Client: The target is a co-chaperone DjlA N-terminal domain-containing protein from Bacteroidota: MKHKIKSDSYSPINDKEAWIGILYACISSDGEIGKSEIESLSRMIANKSKFNGIEIPPLCKKITEAIKSIGSKGLVDACCPLIKAEDKPTLFSMAVEIVLSDGLLEMEEQKIIEYLAKTLAMDKVLVIKIIEVMLIRNKGNLILD

The starting antibody Fv is: VH: QVQLKQSDAELVKPGASVKISCKASGYWFQFHPYHWVKQKPEQGLDWIGYIAIVYGEIKYNEKFKDKVTLTADKSSSTASMHLNSLTSEDSAVYFCKRGGKKTFYWGQGTTLTVSS VL: DILMTQSHKFMSTSVGDRVSITCKASQDISDNLAWYQQKPGRSPKVLIYSATKRYTGVPDRFTGSGSGTDFTLTISNVQSEDLTDYFCQQYYSERYTFGVGTKLELK

The two are predicted to dock like this:
């Protein structure tokens, strides 16, 4: 017979929730979520066939409550076991893109991205390549004129 | 814990060249632009330029483009500014600054004195 | 280049007072403005970024306001350690420009 876990525990139901949980953790890593970061997350979710048929509002509410209890690193820890090995580079690149909404990888975003790469056990050479490409791709978020 | 440690103060003669360095620690050096700023006593701050390795990009303020050459070395995590043909007008404190919109890291400054 | 203008080079105040320092941009820079404090012989210390956001560890007596072209740094309950230099910086462009600074002095 399973014991009920207290409400301050978090377990994602499936890999789709786990992807969204990880992406949410990355944009909330500095305790301050920018408008452009929220817009990027919303666009990613809405435009990906992987997330078709998912009721986003209740899922976001669940994740928002979880992060208050366990923090950004706790959310990454809870979600990463559900990520398929073949999907890790794709998810990591999406996480890097989402934190680059202002075109920069600053300290708090860099810390959570480093933590994610470690927790996913990603190859360091691939991590560096992904970050370089995503910085180049997102330079337009940095240039205002 | 990002730290930008600049090279020591320099006393040089007119006509010489000097290299001022800025060593970054605590994060991936190659992923950040590095800006240089000049400050003379009782005068404001003048932006000199920046270098961003990831874009292969170096930009200069027009007033400094013939005075300054910016370089960066990934292996030593060091950004450097080379000043040539020094005159007394180049005597100032020079700061390196990591680019950012939410983080604002400055080196401690390097005093350059050009004296005959 | 984007010109940053601080209208007062010097301002006189007393400990416990409220003082406001203004900065005007020559074009709309949205909220891409930082306020710095600089003590003699030291590097600049950021107080406010994104025009209104207090940097970590900065006392809440420092507040920033404005957007677009007109920006204000307000120091409430001025302390003796606040009697130093303040300047604004725009980072709307990668070609940074700075206000010339305002020196806050004891009346």
């Amino acid at each position: 017979m399973k014991h009920k876990i207290k409400s301050d525990s978090y377990s994602p139901i499936n890999d789709k929730e786990a992807w969204i949980g990880i992406l949410y953790a990355c944009i909330s890593s500095d305790g301050e979520i920018g408008k452009s970061e929220i817009e990027s997350l919303s666009r990613m979710i809405a435009n990906k066939s992987k997330f078709n048929g998912i009721e986003i509002p209740p899922l976001c509410k669940k994740i928002t409550e979880a992060i208050k209890s366990i923090g950004s690193k706790g959310l990454v820890d809870a979600c990463c076991p559900l990520i398929k090995a073949e999907d890790k580079p794709t998810l990591f690149s999406m996480a890097v893109e989402i934190v680059l909404s202002d075109g920069l990888l600053e300290m708090e975003e860099q810390k959570i991205i480093e933590y994610l790469a470690k927790t996913l056990a990603m190859d360091k050479v691939l991590v560096i390549k992904i970050i370089e490409v995503m910085l180049i791709r997102n330079k337009g978020n940095l240039i205002l004129d | 814990q990002v730290q930008l440690k600049q090279s020591d103060a320099e006393l040089v003669k007119p006509g010489a060249s000097v290299k001022i360095s800025c060593k970054a620690s605590g994060y991936w050096f190659q992923f950040h632009p590095y800006h240089w700023v000049k400050q003379k006593p009782e005068q404001g701050l003048d932006w000199i330029g920046y270098i961003a390795i990831v874009y292969g990009e170096i930009k200069y303020n027009e007033k400094f483009k013939d005075k300054v050459t910016l370089t960066a070395d990934k292996s030593s995590s060091t950004a450097s500014m080379h000043l040539n043909s020094l005159t007394s007008e180049d005597s100032a404190v020079y700061f390196c600054k990591r680019g950012g919109k939410k983080t604002f890291y400055w080196g401690q400054g390097t005093t350059l004195t050009v004296s005959s | 280049d984007i010109l940053m203008t601080q209208s007062h080079k010097f301002m006189s105040t007393s400990v416990g007072d409220r003082v406001s320092i203004t900065c005007k941009a020559s074009q709309d820079i949205s909220d891409n403005l930082a306020w710095y404090q600089q003590k003699p012989g030291r590097s600049p210390k950021v107080l406010i970024y994104s025009a209104t956001k207090r940097y970590t560890g900065v006392p809440d007596r420092f507040t920033g306001s404005g957007s677009g072209t007109d920006f204000t740094l307000t120091i409430s309950n001025v302390q003796s350690e606040d009697l130093t230099d303040y300047f604004c910086q725009q980072y709307y462009s990668e070609r940074y420009t700075f206000g010339v600074g305002t020196k806050l002095e004891l009346k």

Consultant: Every structure and outcome here comes from computational prediction, with nothing measured in a lab.

Client: Numbering along each chain, with H: for heavy, L: for light and no prefix for the target, what does H:Y105->W + L:Y49->K do?

Consultant: It comes out behind in the prediction. Tryptophan rests against M107 as tyrosine did, and framework position L:49 has no stable target contact either way, so the contacts leave the decline unexplained.

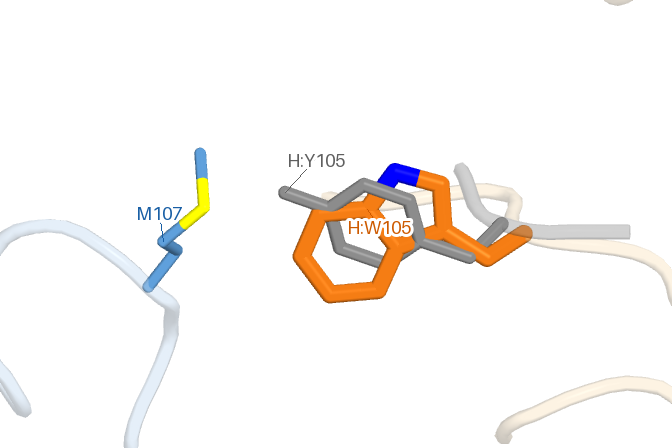
H:Y105->W beside M107, with the old side chain gray, the new one orange and target residues blue. Here and below, any dashes link polar atoms that lie close in one sampled model; the text counts only contacts that most of the models share.

Client: What about H:Y27->M + H:T103->R?

Consultant: Predicted binding is much weaker. Methionine meets E114, while arginine gives up threonine's contact with M107 and hydrogen-bonds to the L105 and E106 backbone. The binder shifts, and in CDR-H3, H:K101 and H:K102 lose their backbone hydrogen bonds to E106. Arginine may be too long here, though the edits are not separated.

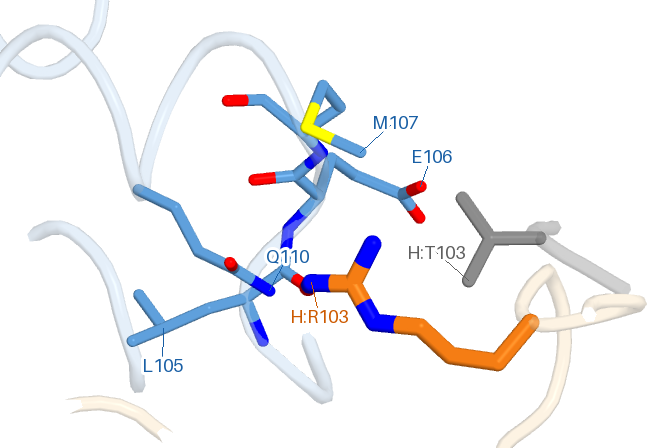
H:T103->R near L105, E106 and M107, with the old binder overlaid on the new pose.

Client: And H:Y27->L + H:Y105->V?

Consultant: The modelled interface deteriorates. Leucine lies against E114, but the short valine no longer reaches M107. Contacts with L104 and L144 also disappear, suggesting a cost in hydrophobic packing.

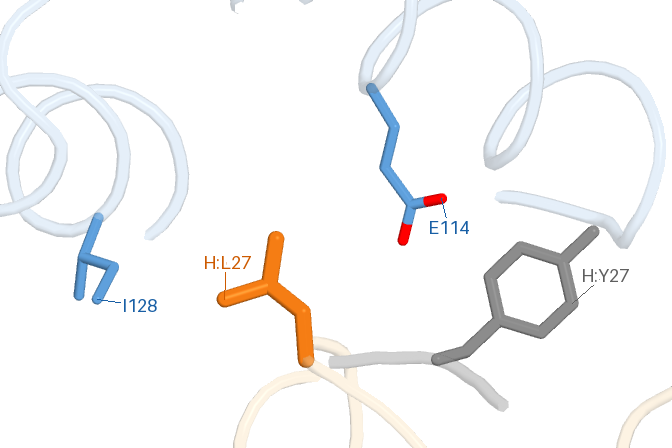
H:Y27->L near E114 and I128, with the old binder overlaid on the new pose.

Client: How does L:Y49->D + L:S93->I fare?

Consultant: Computed binding goes down. Aspartate makes no lasting target contact and isoleucine only grazes L144. The harm may be indirect, since H:K101 and H:K102 lose their backbone bonds to E106.

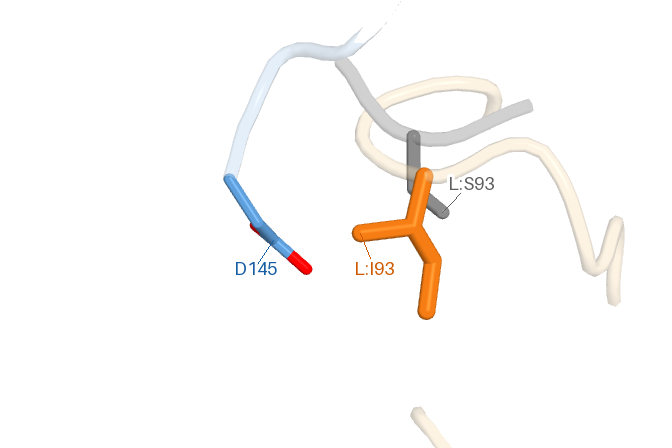
L:S93->I near D145.

Client: What happens with H:Y55->L + L:Y49->F?

Consultant: The pair is predicted to be damaging. Leucine keeps K139 but trades I136 for L142 and I143, while L:49 stays uninvolved. CDR-H3 also loses contacts with L104, E106 and E109, which may matter more than that trade.

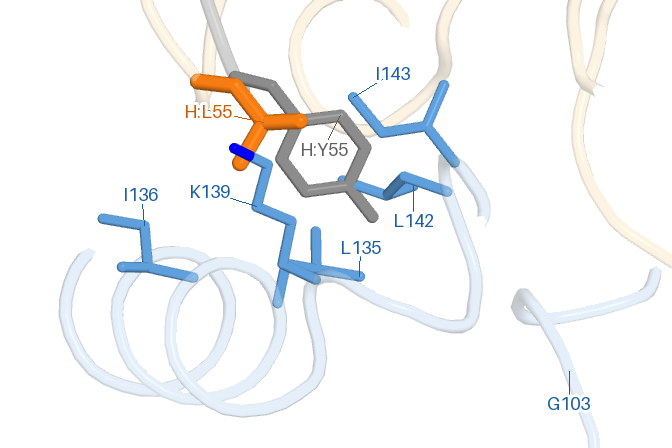
H:Y55->L among I136, K139, L142 and I143.

Client: And H:E57->D + H:G100->T?

Consultant: Predicted binding is weaker. Aspartate preserves the salt bridge to K139 and threonine meets L104, but H:K101 and H:K102 lose their backbone bonds to E106. Glycine may allow a loop shape that a side chain disturbs.

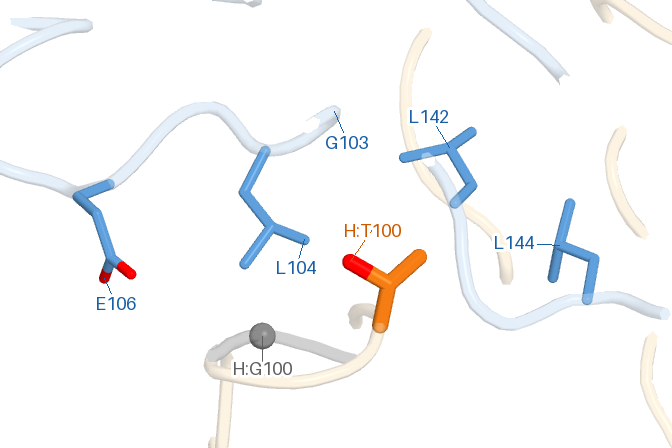
H:G100->T near L104 and E106.

Client: What does H:Y27->L + H:K101->S give?

Consultant: The modelled interface deteriorates sharply. Serine loses both lysine's packing against L104 and its backbone bond to E106. The binder moves, leucine lands on I128, and H:K102 and H:T103 lose their backbone bonds to E106 too. A long side chain at H:101 plausibly braces the loop.

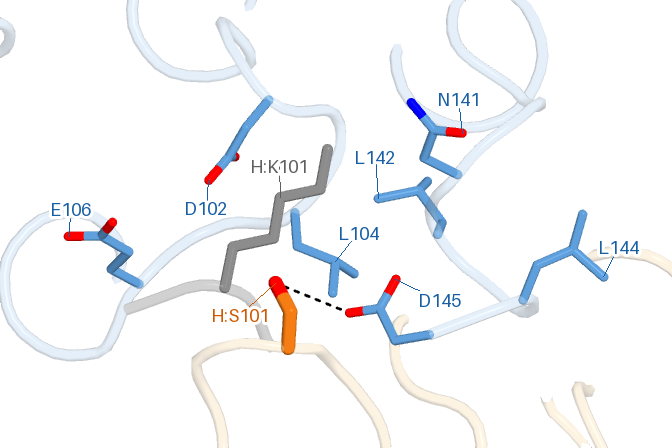
H:K101->S near L104 and E106.

Client: How about H:A52->W + H:K101->R?

Consultant: This candidate comes out ahead in the prediction and becomes the template. Where alanine had no stable contact, tryptophan in CDR-H2 reaches L104, L142 and L144. Arginine retains lysine's contacts with L104 and E106, and H:F31 and H:H32 settle against L105, although H:K102 loses its salt bridge to E109. Covering the leucine patch is a likely benefit, but neither edit can be credited alone.

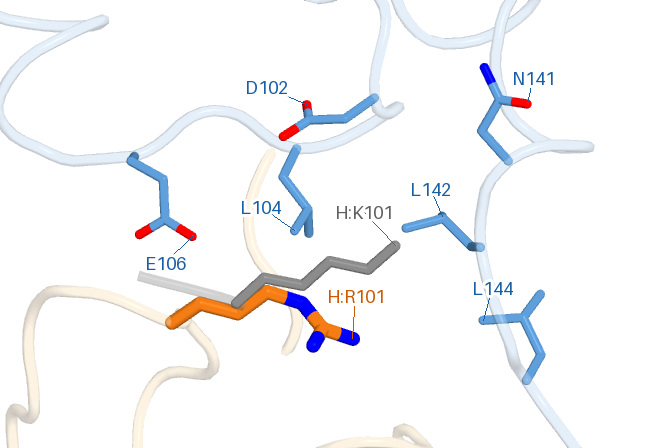
H:K101->R near D102, L104 and E106.

Client: On that template, what does H:W28->Q + H:K102->T do?

Consultant: Computed binding goes down. The tryptophan spanned L105, Q110, I113, E114, I128 and I131, whereas glutamine only touches Q110 and hydrogen-bonds to E114. Threonine keeps the backbone bond to E106 but loses a salt bridge to D30. New polar bonds apparently cannot replace what is lost.

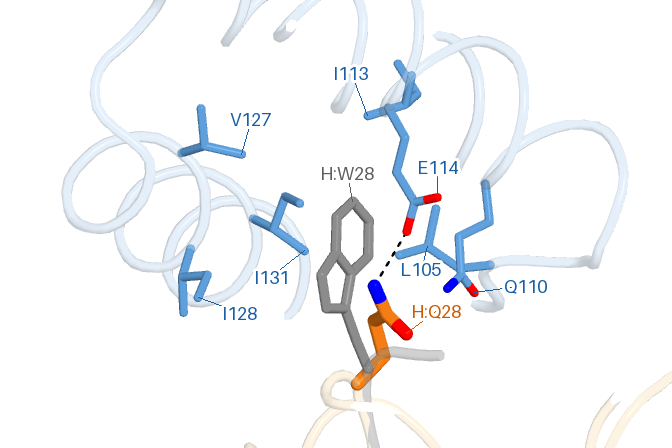
H:W28->Q among L105, Q110, I113, E114, I128 and I131.

Client: And H:Y55->H + H:T103->D?

Consultant: Predicted binding is stronger, so both edits join the template. Histidine holds I136 and K139 while giving up tyrosine's contacts with G103, L135 and L142. Aspartate stays against M107 and adds a hydrogen bond to its backbone, and H:K102 regains E109. Those gains may outweigh placing a negative charge beside E106.

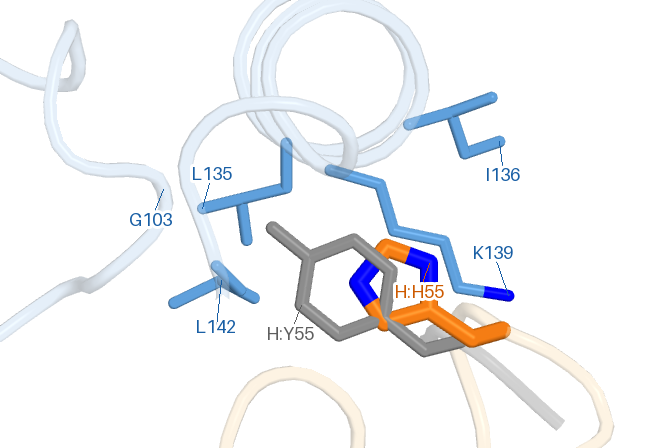
H:Y55->H near L135, I136 and K139.

Client: What of H:P33->A + H:I53->L?

Consultant: The edits are predicted to be tolerated, with no clear change, and the template stays as it is. Neither position engages the target before or after, which fits that result.

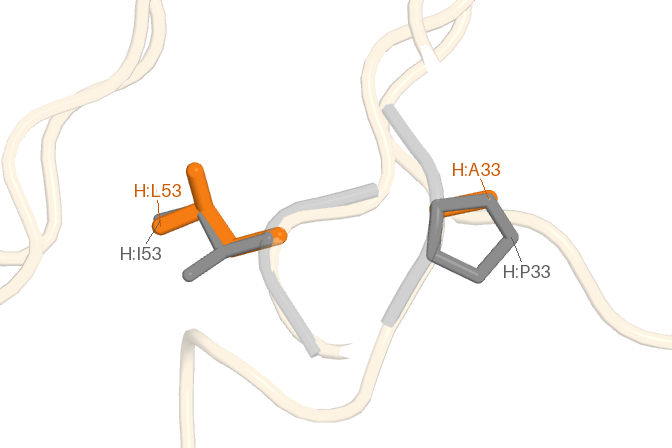
H:P33->A + H:I53->L, with no target residue close enough to draw.

Client: And H:Y27->W + H:Y105->F?

Consultant: It comes out about level in the prediction and is not carried forward. H:27 leaves M107 and Q110 for K124, V127, I128 and a hydrogen bond to E114, while phenylalanine sits against M107. Losses elsewhere, including H:W28 against I128 and H:W52 against L104, may cancel the gains.

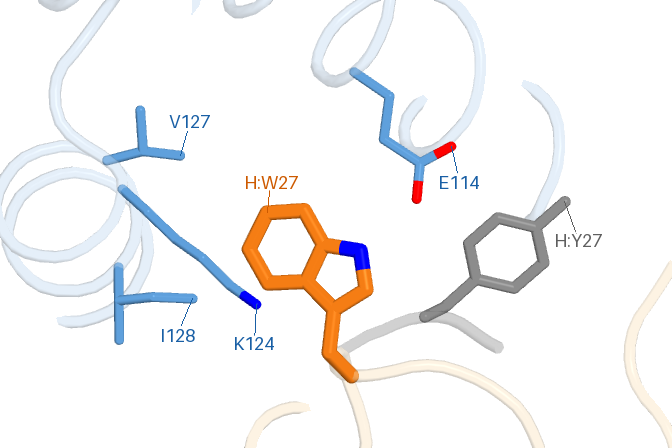
H:Y27->W near E114, K124, V127 and I128, with the old binder overlaid on the new pose.

Client: What follows from H:F31->P + L:R95->T?

Consultant: Computed binding goes down steeply. Phenylalanine covered L105, I128, I131, E132 and L135; proline reaches only L135 and may also distort CDR-H1. Threonine loses arginine's salt bridge to D145, so either edit could be costly.

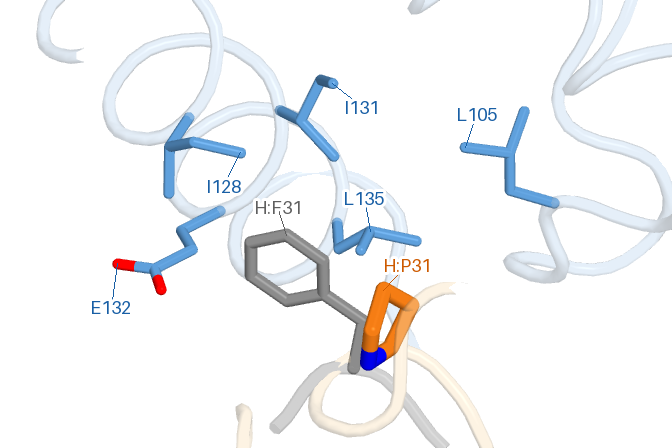
H:F31->P among L105, I128, I131, E132 and L135.

Client: How does H:W28->N + L:R95->V do?

Consultant: It is predicted to be severely damaging. Asparagine merely brushes Q110 and E114, abandoning the hydrophobic surface beneath tryptophan, and valine cannot pair with D145. Packing and a salt bridge again vanish together.

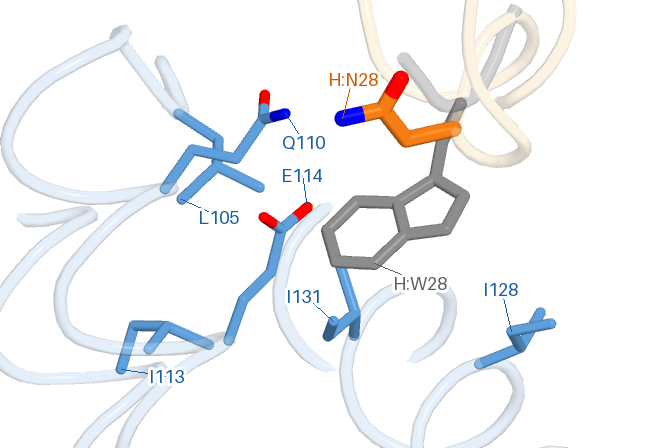
H:W28->N among L105, Q110, I113, E114, I128 and I131.

Client: And H:W52->I + L:R95->M?

Consultant: This candidate falls far behind in the prediction. Isoleucine loses L104 and L142, suggesting that hydrophobicity without tryptophan's reach is insufficient. Methionine is long but uncharged, and loses D145. Every replacement of L:R95 accompanies a large decline, though always alongside another edit.

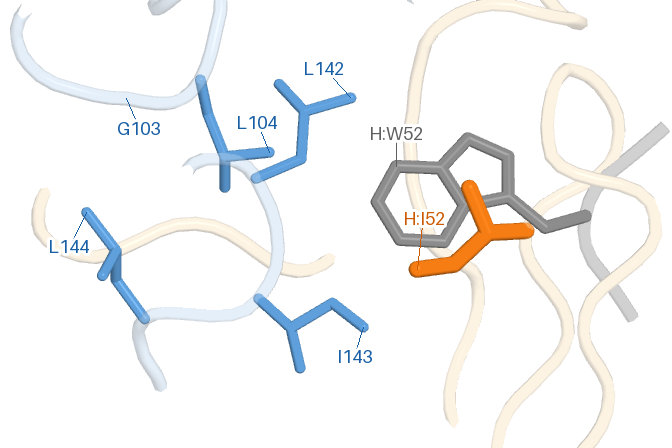
H:W52->I near L104, L142 and L144.

Client: What about H:F31->H + L:E94->M?

Consultant: The modelled interface deteriorates. Histidine keeps most of phenylalanine's contacts and bonds to the I128 backbone, but loses L105, perhaps because its ring is smaller and more polar. Methionine only skims I143 and L144, where glutamate had a backbone-to-backbone bond and packing, respectively.

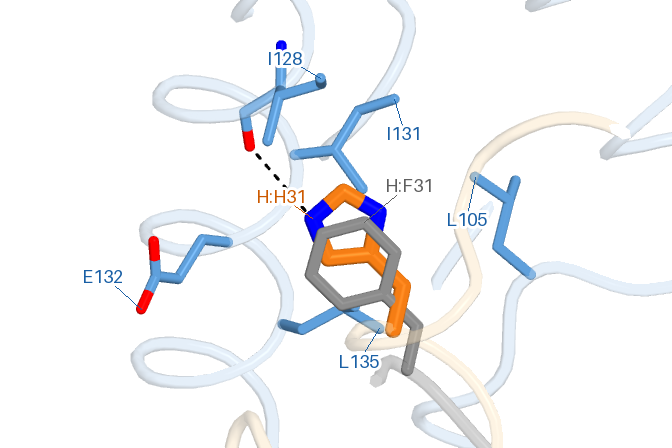
H:F31->H among L105, I128, I131, E132 and L135.

Client: And H:Y50->S + H:G100->S?

Consultant: Predicted binding is far weaker, which the contacts do not explain well. Tyrosine only grazed L144 and glycine E106, and the serines offer just a faint touch of L104 from H:100. The original residues may instead support the binder's loop shapes.

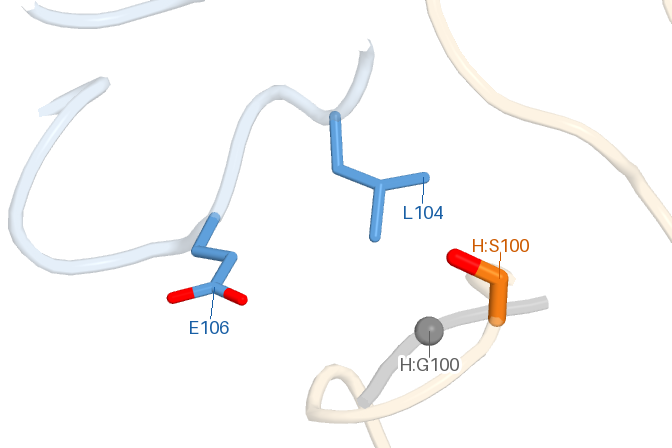
H:G100->S near L104 and E106.

Client: Which design is best overall?

Consultant: The template carrying H:A52->W + H:Y55->H + H:K101->R + H:T103->D comes out ahead of the start, with moderate confidence in its modelled interface: VH: QVQLKQSDAELVKPGASVKISCKASGYWFQFHPYHWVKQKPEQGLDWIGYIWIVHGEIKYNEKFKDKVTLTADKSSSTASMHLNSLTSEDSAVYFCKRGGRKDFYWGQGTTLTVSS VL: DILMTQSHKFMSTSVGDRVSITCKASQDISDNLAWYQQKPGRSPKVLIYSATKRYTGVPDRFTGSGSGTDFTLTISNVQSEDLTDYFCQQYYSERYTFGVGTKLELK

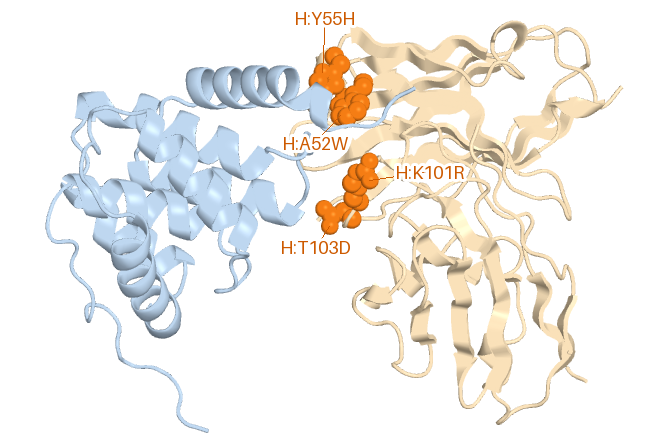
The final complex, with the target pale blue, the binder pale orange and side chains that differ from the start as orange spheres.

Client: What does this target want from a binder?

Consultant: With the caution that all edits come in pairs, the predictions favor large aromatic side chains on its hydrophobic patches. H:W28 and H:F31 cover L105 and the helical surface around I128 and I131, while H:W52 covers the loop residues L104 and L142.

Around these, they favor a CDR-H3 whose backbone bonds to E106, with glycine at H:100, a long side chain such as H:R101 against L104, and a short hydrogen-bonding one such as H:D103 beside M107. Complementary charges complete the interface: H:K102 with E108 and E109, L:R95 with D145, and H:E57 with K139, where H:H55 also rests.

The predictions argue against shrinking the aromatics at H:28, H:31 and H:52, removing the charge at L:95 or putting arginine at H:103. They also favor leaving H:Y50, H:G100 and L:Y49 alone, since candidates that change them fall behind even though these residues have little or no contact with the target.